Q: The target is the chemotaxis protein CheW from Sphingorhabdus soli: MERLYLIAQLAGTRVALRSSDVDSVVIVRNVTPVPQTQPHLVGLFALRSRVMTLIDARVVVGADTAAHGADGDKAIVVKVGGHAYGIIADAVEDACFLDGEELPIRGKLSPGWRAIAEAMIEHAGETVLVVNPERLVNPPLAHAA

The starting antibody Fv, numbered sequentially along each chain, is: VH: QVQLVQSGGGVVQPGRSLKLSCLASGYSITEYDMNWVKQRPGRGLEWIGRIDADDGDTHYNQDFKDRFTISRDKSKNTLYLQMNSLRPEDTAVYYCARSNFIPLLDWGQGTLVTVSS VL: DIQMTQSPSTLSASVGDRVTITCKASENMFNLLSWYQQKPGKAPKLLIYGASTLHTGVPSRFSGSGSGTDFTLTISSLQPDDFATYYCGQHLDGLFTFGQGTKVEVK

This is the structural model for those sequences.
């Protein structure tokens, strides 16, 4: 049976997010920086009177890059614990139904990717990671620290 | 087996209020977004807004935000549209529809609202 | 808000014709676009989602293509059941926006 996925690039890696985990895709504008917060938090973004916390997936997975928060970036909006978060994406590629089963992860992943990935699925002849946005928002801090 | 059955339409005078209903069956509305769409006679489709029926979070087309309110009753599996201060240009067929992120998957049969003096 | 512009507004065609309808977005939408069919007096119904994927039960003569800002709905050989109004719709920034519609009429 087909399930809807959003295919995106996070921290340079193509991933899939289940549609049930995604609220919307937005274009980030007018980010308010928040100093001295957890390393993966970029800032605040307000869209039509709604405020969301922006997450830099590169920090979560251990990639070495300054927080990405410039206007014009895409963010994938997810809700975790009743709160909205925007996961900044390098690219948003497709929203598509995939008919394959989610498979156990096989092969080596860095500790950061292993912490957020739950499965693999076939897309366009390639295997992509299925990631859990809750783990992106609430990463295992002992792992990142 | 998903069905969206609408009710609550009719003829009303300008300045009055009306509440439309959309009863869902075959699924729980808490599992999807629920939407309202307006279509004036002989005109195109106009999205009014959506609600996440689980937590009540709403998103509106700016043109409707001031006078129209989307709500739901989880226990009755029912979506509502409250329309206030009605005007002649609100004369339209109103559709409810459920969505799964991108597409409007299933649509109700439509409810006609006529605003005239 | 993102604006969606359909072309043409009205199209006259005969059974068997190849019909092409375009939809242009004011901003990059990736493939976050759907196509809907509406017959007079009836609710719209979903034809295509994700720009190019046919919804269950939609005849294979319908196809969709495009990404970004330019999208196309094609009916390869028009049938009598296909005379209707067609709408594109997008869902970026948490808002849904429709094109103005394309009416396909009997020539």
């Amino acid at each position: 049976m087909e399930r809807l996925y959003l295919i995106a690039q996070l921290a340079g890696t193509r991933v899939a997010l289940r549609s049930s985990d995604v609220d919307s895709v937005v274009i980030v504008r007018n980010v308010t920086p928040v100093p001295q917060t957890q390393p993966h938090l970029v800032g605040l973004f307000a869209l039509r009177s709604r405020v969301m916390t922006l997450i830099d997936a590169r920090v979560v997975v251990g990639a070495d890059t300054a927080a990405h928060g410039a206007d014009g970036d895409k963010a994938i909006v997810v809700k975790v614990g009743g709160h909205a978060y925007g996961i900044i994406a390098d690219a948003v590629e497709d929203a598509c139904f995939l008919d394959g089963e989610e498979l156990p992860i096989r092969g080596k992943l860095s500790p950061g990717w292993r912490a957020i990935a739950e499965a693999m699925i076939e897309h366009a002849g390639e295997t992509v990671l299925v990631v859990n946005p809750e783990r992106l928002v609430n990463p295992p801090l002992a792992h990142a620290a | 087996q998903v069905q969206l059955v609408q009710s609550g339409g009719g003829v009303v005078q300008p300045g009055r209020s009306l509440k439309l209903s959309c009863l869902a069956s075959g699924y729980s509305i808490t599992e999807y977004d629920m939407n309202w769409v307006k279509q004036r006679p002989g005109r195109g489709l106009e999205w009014i807004g959506r609600i996440d029926a689980d937590d009540g979070d709403t998103h509106y087309n700016q043109d409707f935000k001031d006078r129209f309110t989307i709500s739901r009753d989880k226990s009755k599996n029912t979506l509502y549209l409250q329309m206030n201060s009605l005007r002649p240009e609100d004369t339209a067929v109103y559709y409810c529809a459920r969505s799964n992120f991108i597409p409007l998957l299933d649509w109700g049969q439509g409810t006609l609202v006529t605003v005239s003096s | 808000d993102i604006q969606m512009t359909q072309s043409p507004s009205t199209l006259s065609a005969s059974v068997g014709d190849r019909v092409t309808i375009t939809c242009k977005a004011s901003e990059n939408m990736f493939n976050l676009l759907s196509w809907y069919q509406q017959k007079p007096g009836k609710a719209p119904k979903l034809l295509i989602y994700g720009a190019s994927t046919l919804h269950t039960g939609v005849p294979s003569r319908f196809s969709g293509s495009g990404s970004g800002t330019d999208f196309t709905l094609t009916i390869s050989s028009l049938q009598p059941d296909d005379f209707a109004t067609y709408y594109c719709g997008q869902h970026l920034d948490g808002l849904f926006t429709f094109g103005q519609g394309t009416k396909v009429e009997v020539k």

Where does it sit?

A: Mostly across strands of CheW. VH CDR-H2 meets the target's charged Asp23, Arg50 and Lys79, CDR-H3 reaches Leu6 and Ser19, and VL covers Val25, Arg48 and Phe97. All structures and binding effects here are computed, not measured, and may be mistaken.

Q: Categorise the first trial, VH p.Asp52Gln with VL p.Gly94Ser.

A: Predicted affinity-reducing. Asp52, in CDR-H2, forms a salt bridge with target Lys79, and Gly94, in CDR-L3, grazes target Ser24 and Val25. The variant has no reliable pose, so blaming the lost charge is only an inference. The starting design remains the incumbent, the best so far.

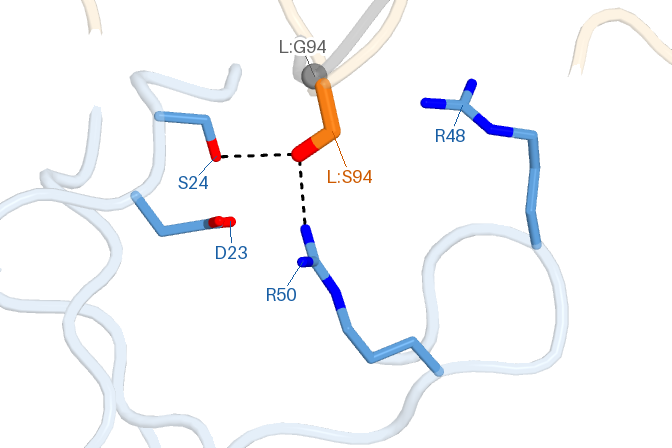
VL p.Gly94Ser near target Asp23, Ser24, Arg48 and Arg50, with the old side chain gray, the new orange and target residues blue. The close-ups each come from a single predicted structure, whose polar contacts are dashed; the description keeps to bonds found in a majority of the models.

Q: Does VH p.Asp52Thr with VL p.Leu32Val compromise binding relative to the incumbent?

A: Yes, severely, by prediction. Threonine cannot keep the salt bridge to target Lys79, and valine is shorter than the CDR-L1 leucine resting on target Val25. Either could matter, and again the pose is uncertain.

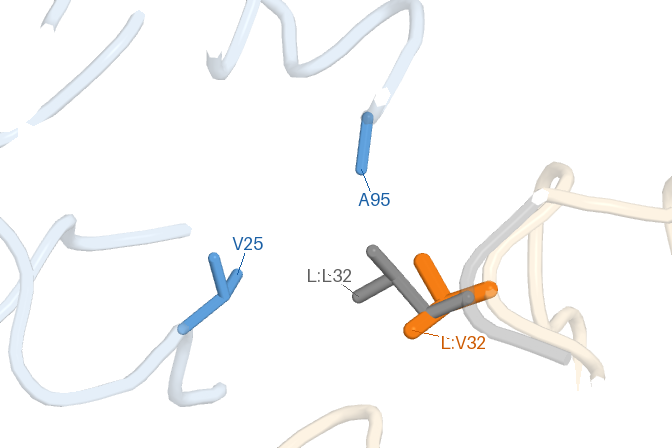
VL p.Leu32Val, overlaid on the earlier pose, near target Val25 and Ala95.

Q: Does VH p.Arg50Val confer improved recognition of the target?

A: No, predicted recognition worsens sharply. This CDR-H2 arginine pairs with target Asp23. The variant cannot be placed reliably, but valine has neither the charge nor the reach for that role.

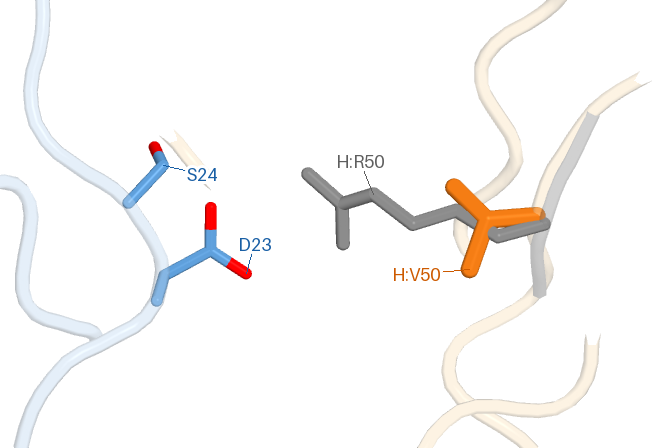
VH p.Arg50Val, overlaid on the earlier pose, near target Asp23 and Ser24.

Q: How would you categorise VL p.Asn31Ile?

A: Strongly affinity-enhancing in the model. The CDR-L1 asparagine only brushes target Glu93, Asp94 and Ala95, whereas isoleucine lies against Val92, Glu93 and Asp94. Its branched hydrocarbon probably covers this strand better, since even acidic residues offer nonpolar carbons. VH Asn100 also gains target Leu4, while VH Ile102 leaves Ala95. This becomes the incumbent.

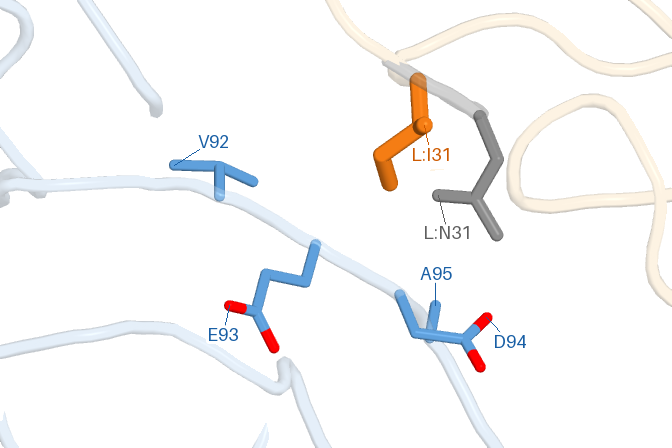
VL p.Asn31Ile beside target Val92, Glu93, Asp94 and Ala95.

Q: Does VL p.Tyr49Glu with VL p.Leu95Tyr compromise binding?

A: Yes, a large loss is predicted. Framework Tyr49 contacts target Ala95 and Phe97 and hydrogen-bonds to the Phe97 backbone; glutamate retains only the packing with Phe97. Either residue at CDR-L3 position 95 touches target Arg48. That points toward position 49, though neither mutation appears alone.

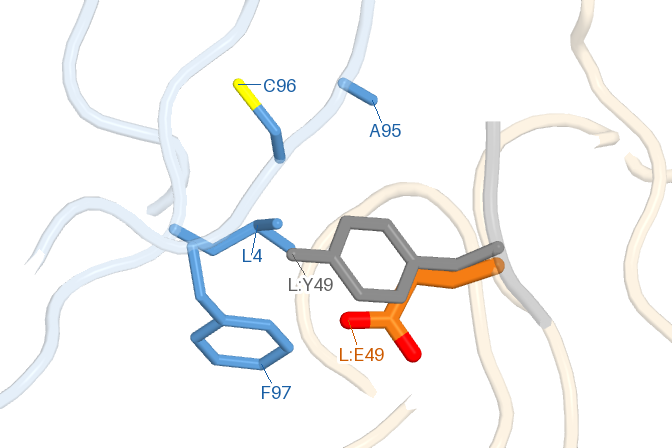
VL p.Tyr49Glu near target Leu4, Ala95, Cys96 and Phe97.

Q: Does VH p.Arg50Tyr improve recognition?

A: No, modelled recognition is far poorer. Tyrosine scarcely reaches target Asp23, so that salt bridge goes, as does the one between VH Asp57 and the target's own Arg50. Bulk apparently cannot replace positive charge here.

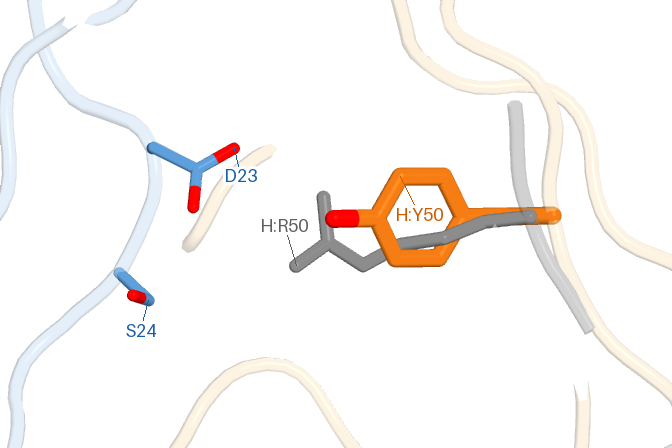
VH p.Arg50Tyr near target Asp23 and Ser24.

Q: Categorise VL p.Thr53His with VL p.Asp93Tyr.

A: Predicted affinity-enhancing. In CDR-L2, threonine skims target Asp94 and Ala95, while histidine hydrogen-bonds to Asp94 and leans on it and Cys96. In CDR-L3, tyrosine preserves aspartate's backbone hydrogen bonds to target Val25 and Arg48 and its contact with Leu47, adding Val26 and Ile27, which suit a ring. VL Glu27 loses its salt bridge to target Arg29. The credit cannot be divided, and both mutations join the incumbent.

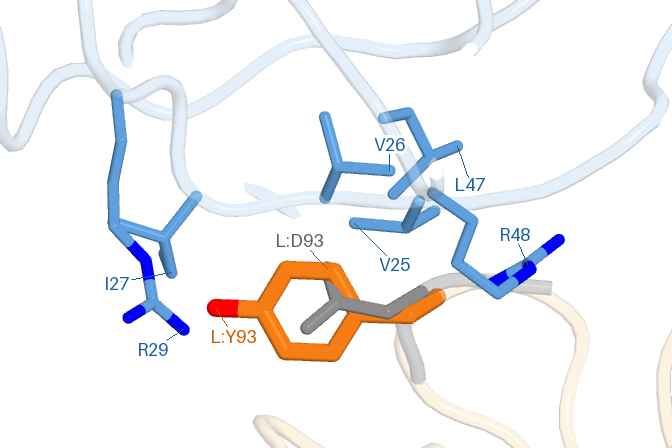
VL p.Asp93Tyr among target Val25, Val26, Ile27, Arg29, Leu47 and Arg48.

Q: Is binding compromised by VH p.Asp52Ala with VL p.Leu32Val?

A: Yes, heavily, according to the prediction. Alanine hardly meets target Lys79, and VH Asp57 loses its bridge to that lysine too. Valine falls away from target Val25. Lost charge and lost reach are both plausible causes.

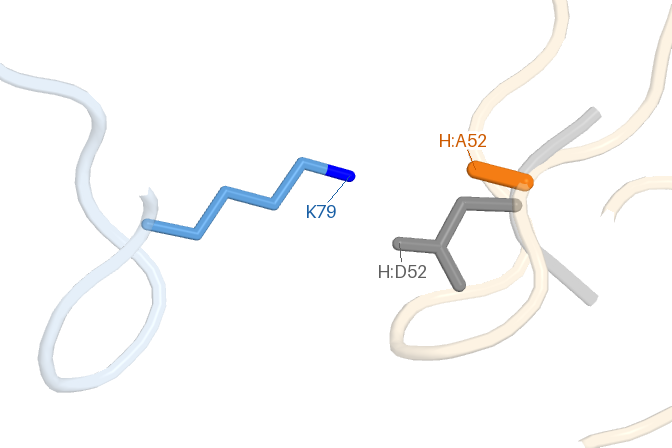
VH p.Asp52Ala near target Lys79.

Q: Does VH p.Arg50His with VH p.Ile102Gln improve recognition?

A: No, it is expected to worsen. Histidine, shorter and mostly neutral, loses target Asp23. In CDR-H3, glutamine gives up the contact with Ala95 that isoleucine has in this incumbent. VL Tyr93 also loses its backbone bond to target Val25, gaining one to Ser24.

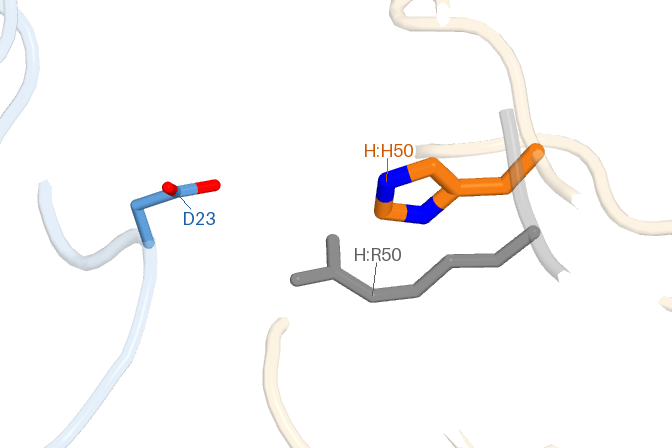
VH p.Arg50His near target Asp23.

Q: Which category fits VH p.Ala53Pro with VL p.Tyr93Gly?

A: Affinity-reducing, as modelled. Glycine keeps the backbone bond to target Val25 but loses the one to Arg48, along with the ring's contacts with Val26, Ile27 and Leu47. CDR-H2 position 53 has no lasting target contact either way, although proline could alter the loop.

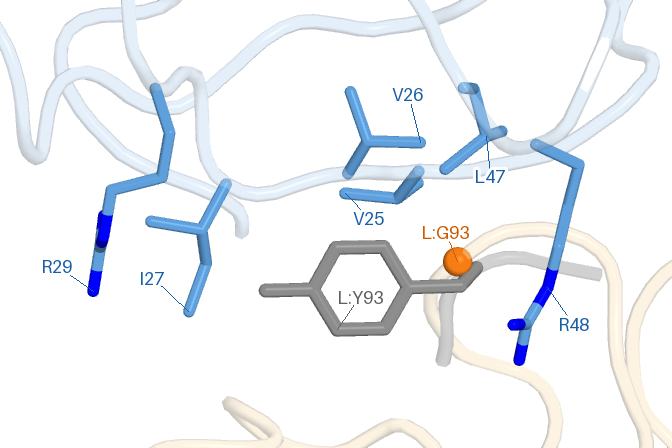
VL p.Tyr93Gly near target Val25, Val26, Ile27, Arg29, Leu47 and Arg48.

Q: Does VH p.Asp54Lys with VL p.Phe96Trp compromise binding?

A: No, it is a predicted improvement. Neither position, in CDR-H2 and CDR-L3 respectively, holds a target contact before or after, so contacts do not explain it. Both mutations enter the incumbent.

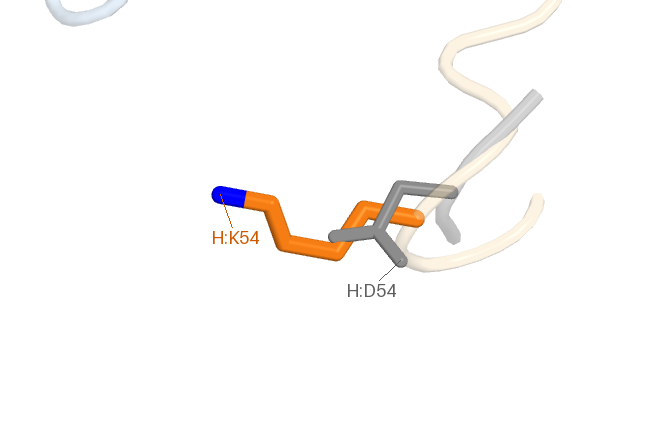
VH p.Asp54Lys, with no target residue close enough to draw.

Q: Does VH p.Ile102Val with VL p.Phe30Leu improve recognition?

A: No; predicted recognition is about the same. Valine touches target Ala95 as isoleucine does. In CDR-L1, leucine keeps target Lys74 and trades Val25 and Ile27 for Val92, while VL Leu92 picks up Ile27. These hydrophobic exchanges may balance out, and the incumbent stands.

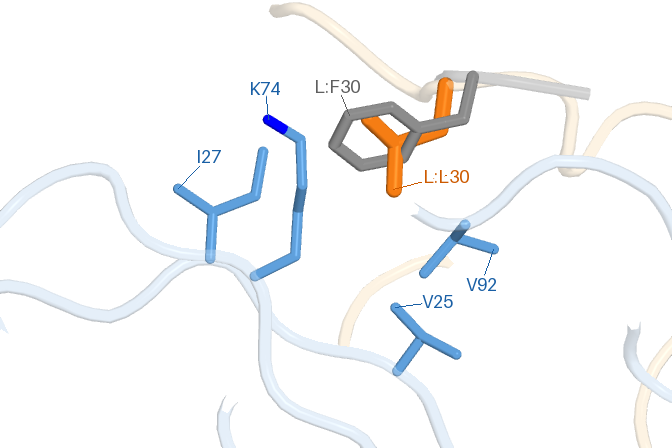
VL p.Phe30Leu near target Val25, Ile27, Lys74 and Val92.

Q: Categorise VH p.Asn100Gly with VL p.Thr56His.

A: Strongly affinity-reducing, by prediction. CDR-H3 Asn100 hydrogen-bonds to target Ser19 and rests against Leu4; glycine loses the bond, only grazes Leu4 and may loosen the loop. CDR-L2 position 56 makes no stable contact with either residue, so glycine is the likelier cause.

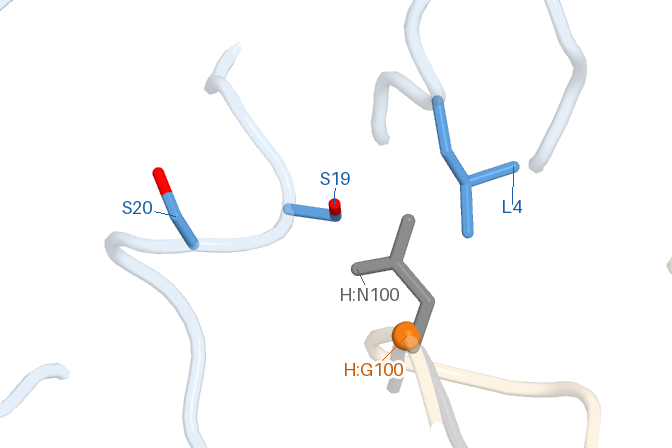
VH p.Asn100Gly near target Leu4, Ser19 and Ser20.

Q: Does VH p.Asp57Ser with VL p.Tyr93Ile compromise binding?

A: Yes, the computed loss is large. CDR-H2 Asp57 bridges target Arg50 and Lys79; serine holds neither, and VH Thr58 and His59 lose contacts with that arginine too. Isoleucine keeps target Val26 and Leu47 but shifts toward Ser24 and Arg50, losing Ile27 and the backbone bond to Val25. Either disruption could be responsible.

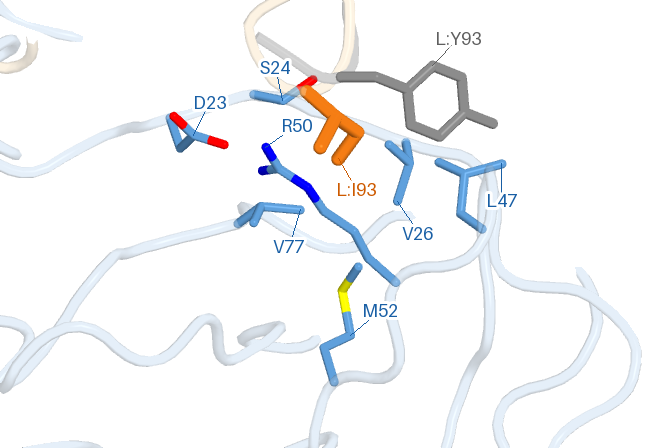
VL p.Tyr93Ile, with the old binder overlaid on the new pose, near target Asp23, Ser24, Val26, Leu47, Arg50, Met52 and Val77.

Q: Which design is best overall?

A: The one from the eleventh trial, carrying VH p.Asp54Lys and VL p.Asn31Ile, p.Thr53His, p.Asp93Tyr and p.Phe96Trp. It is predicted to bind far better than the start, with a confidently modelled interface.

Its sequence is: VH: QVQLVQSGGGVVQPGRSLKLSCLASGYSITEYDMNWVKQRPGRGLEWIGRIDAKDGDTHYNQDFKDRFTISRDKSKNTLYLQMNSLRPEDTAVYYCARSNFIPLLDWGQGTLVTVSS VL: DIQMTQSPSTLSASVGDRVTITCKASENMFILLSWYQQKPGKAPKLLIYGASHLHTGVPSRFSGSGSGTDFTLTISSLQPDDFATYYCGQHLYGLWTFGQGTKVEVK

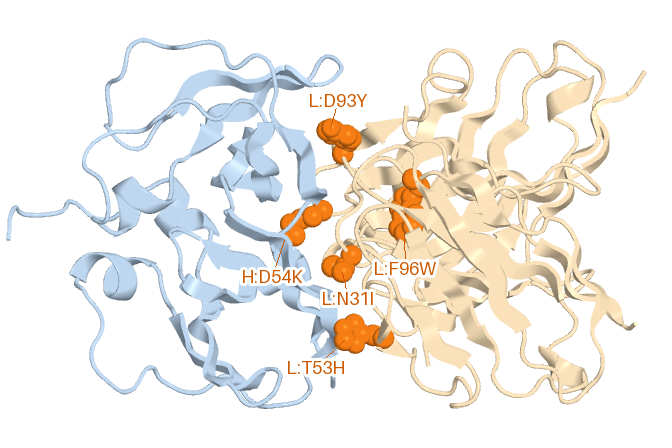
The final complex, with target pale blue, binder pale orange and side chains differing from the start as orange spheres.

Q: What does this target want from a binder?

A: The predictions favor matched charges in CDR-H2: VH Arg50 for target Asp23, VH Asp52 and Asp55 for Lys79, and VH Asp57 for both Lys79 and target Arg50. In CDR-H3, they favor Asn100's amide at target Ser19, with Phe101, never varied, against Leu6 and Val22 through Val25.

On VL, they favor hydrophobic cover: Ile31 on the target strand around Asp94, Leu32 on Val25, Tyr49 on Phe97, and Tyr93 over Val26, Ile27 and Leu47 with its backbone bonded to Val25. VL His53 supplies a hydrogen bond to target Asp94. Smaller hydrophobic residues seem tolerated together at VH 102 and VL 30.

They disfavor neutralising VH 50, 52 or 57, shrinking VH 100 or VL 32 or 93, and placing an acid at VL 49. Only VH Arg50 and VL Ile31 have support from single mutations; the other preferences are inferred from pairs and contacts.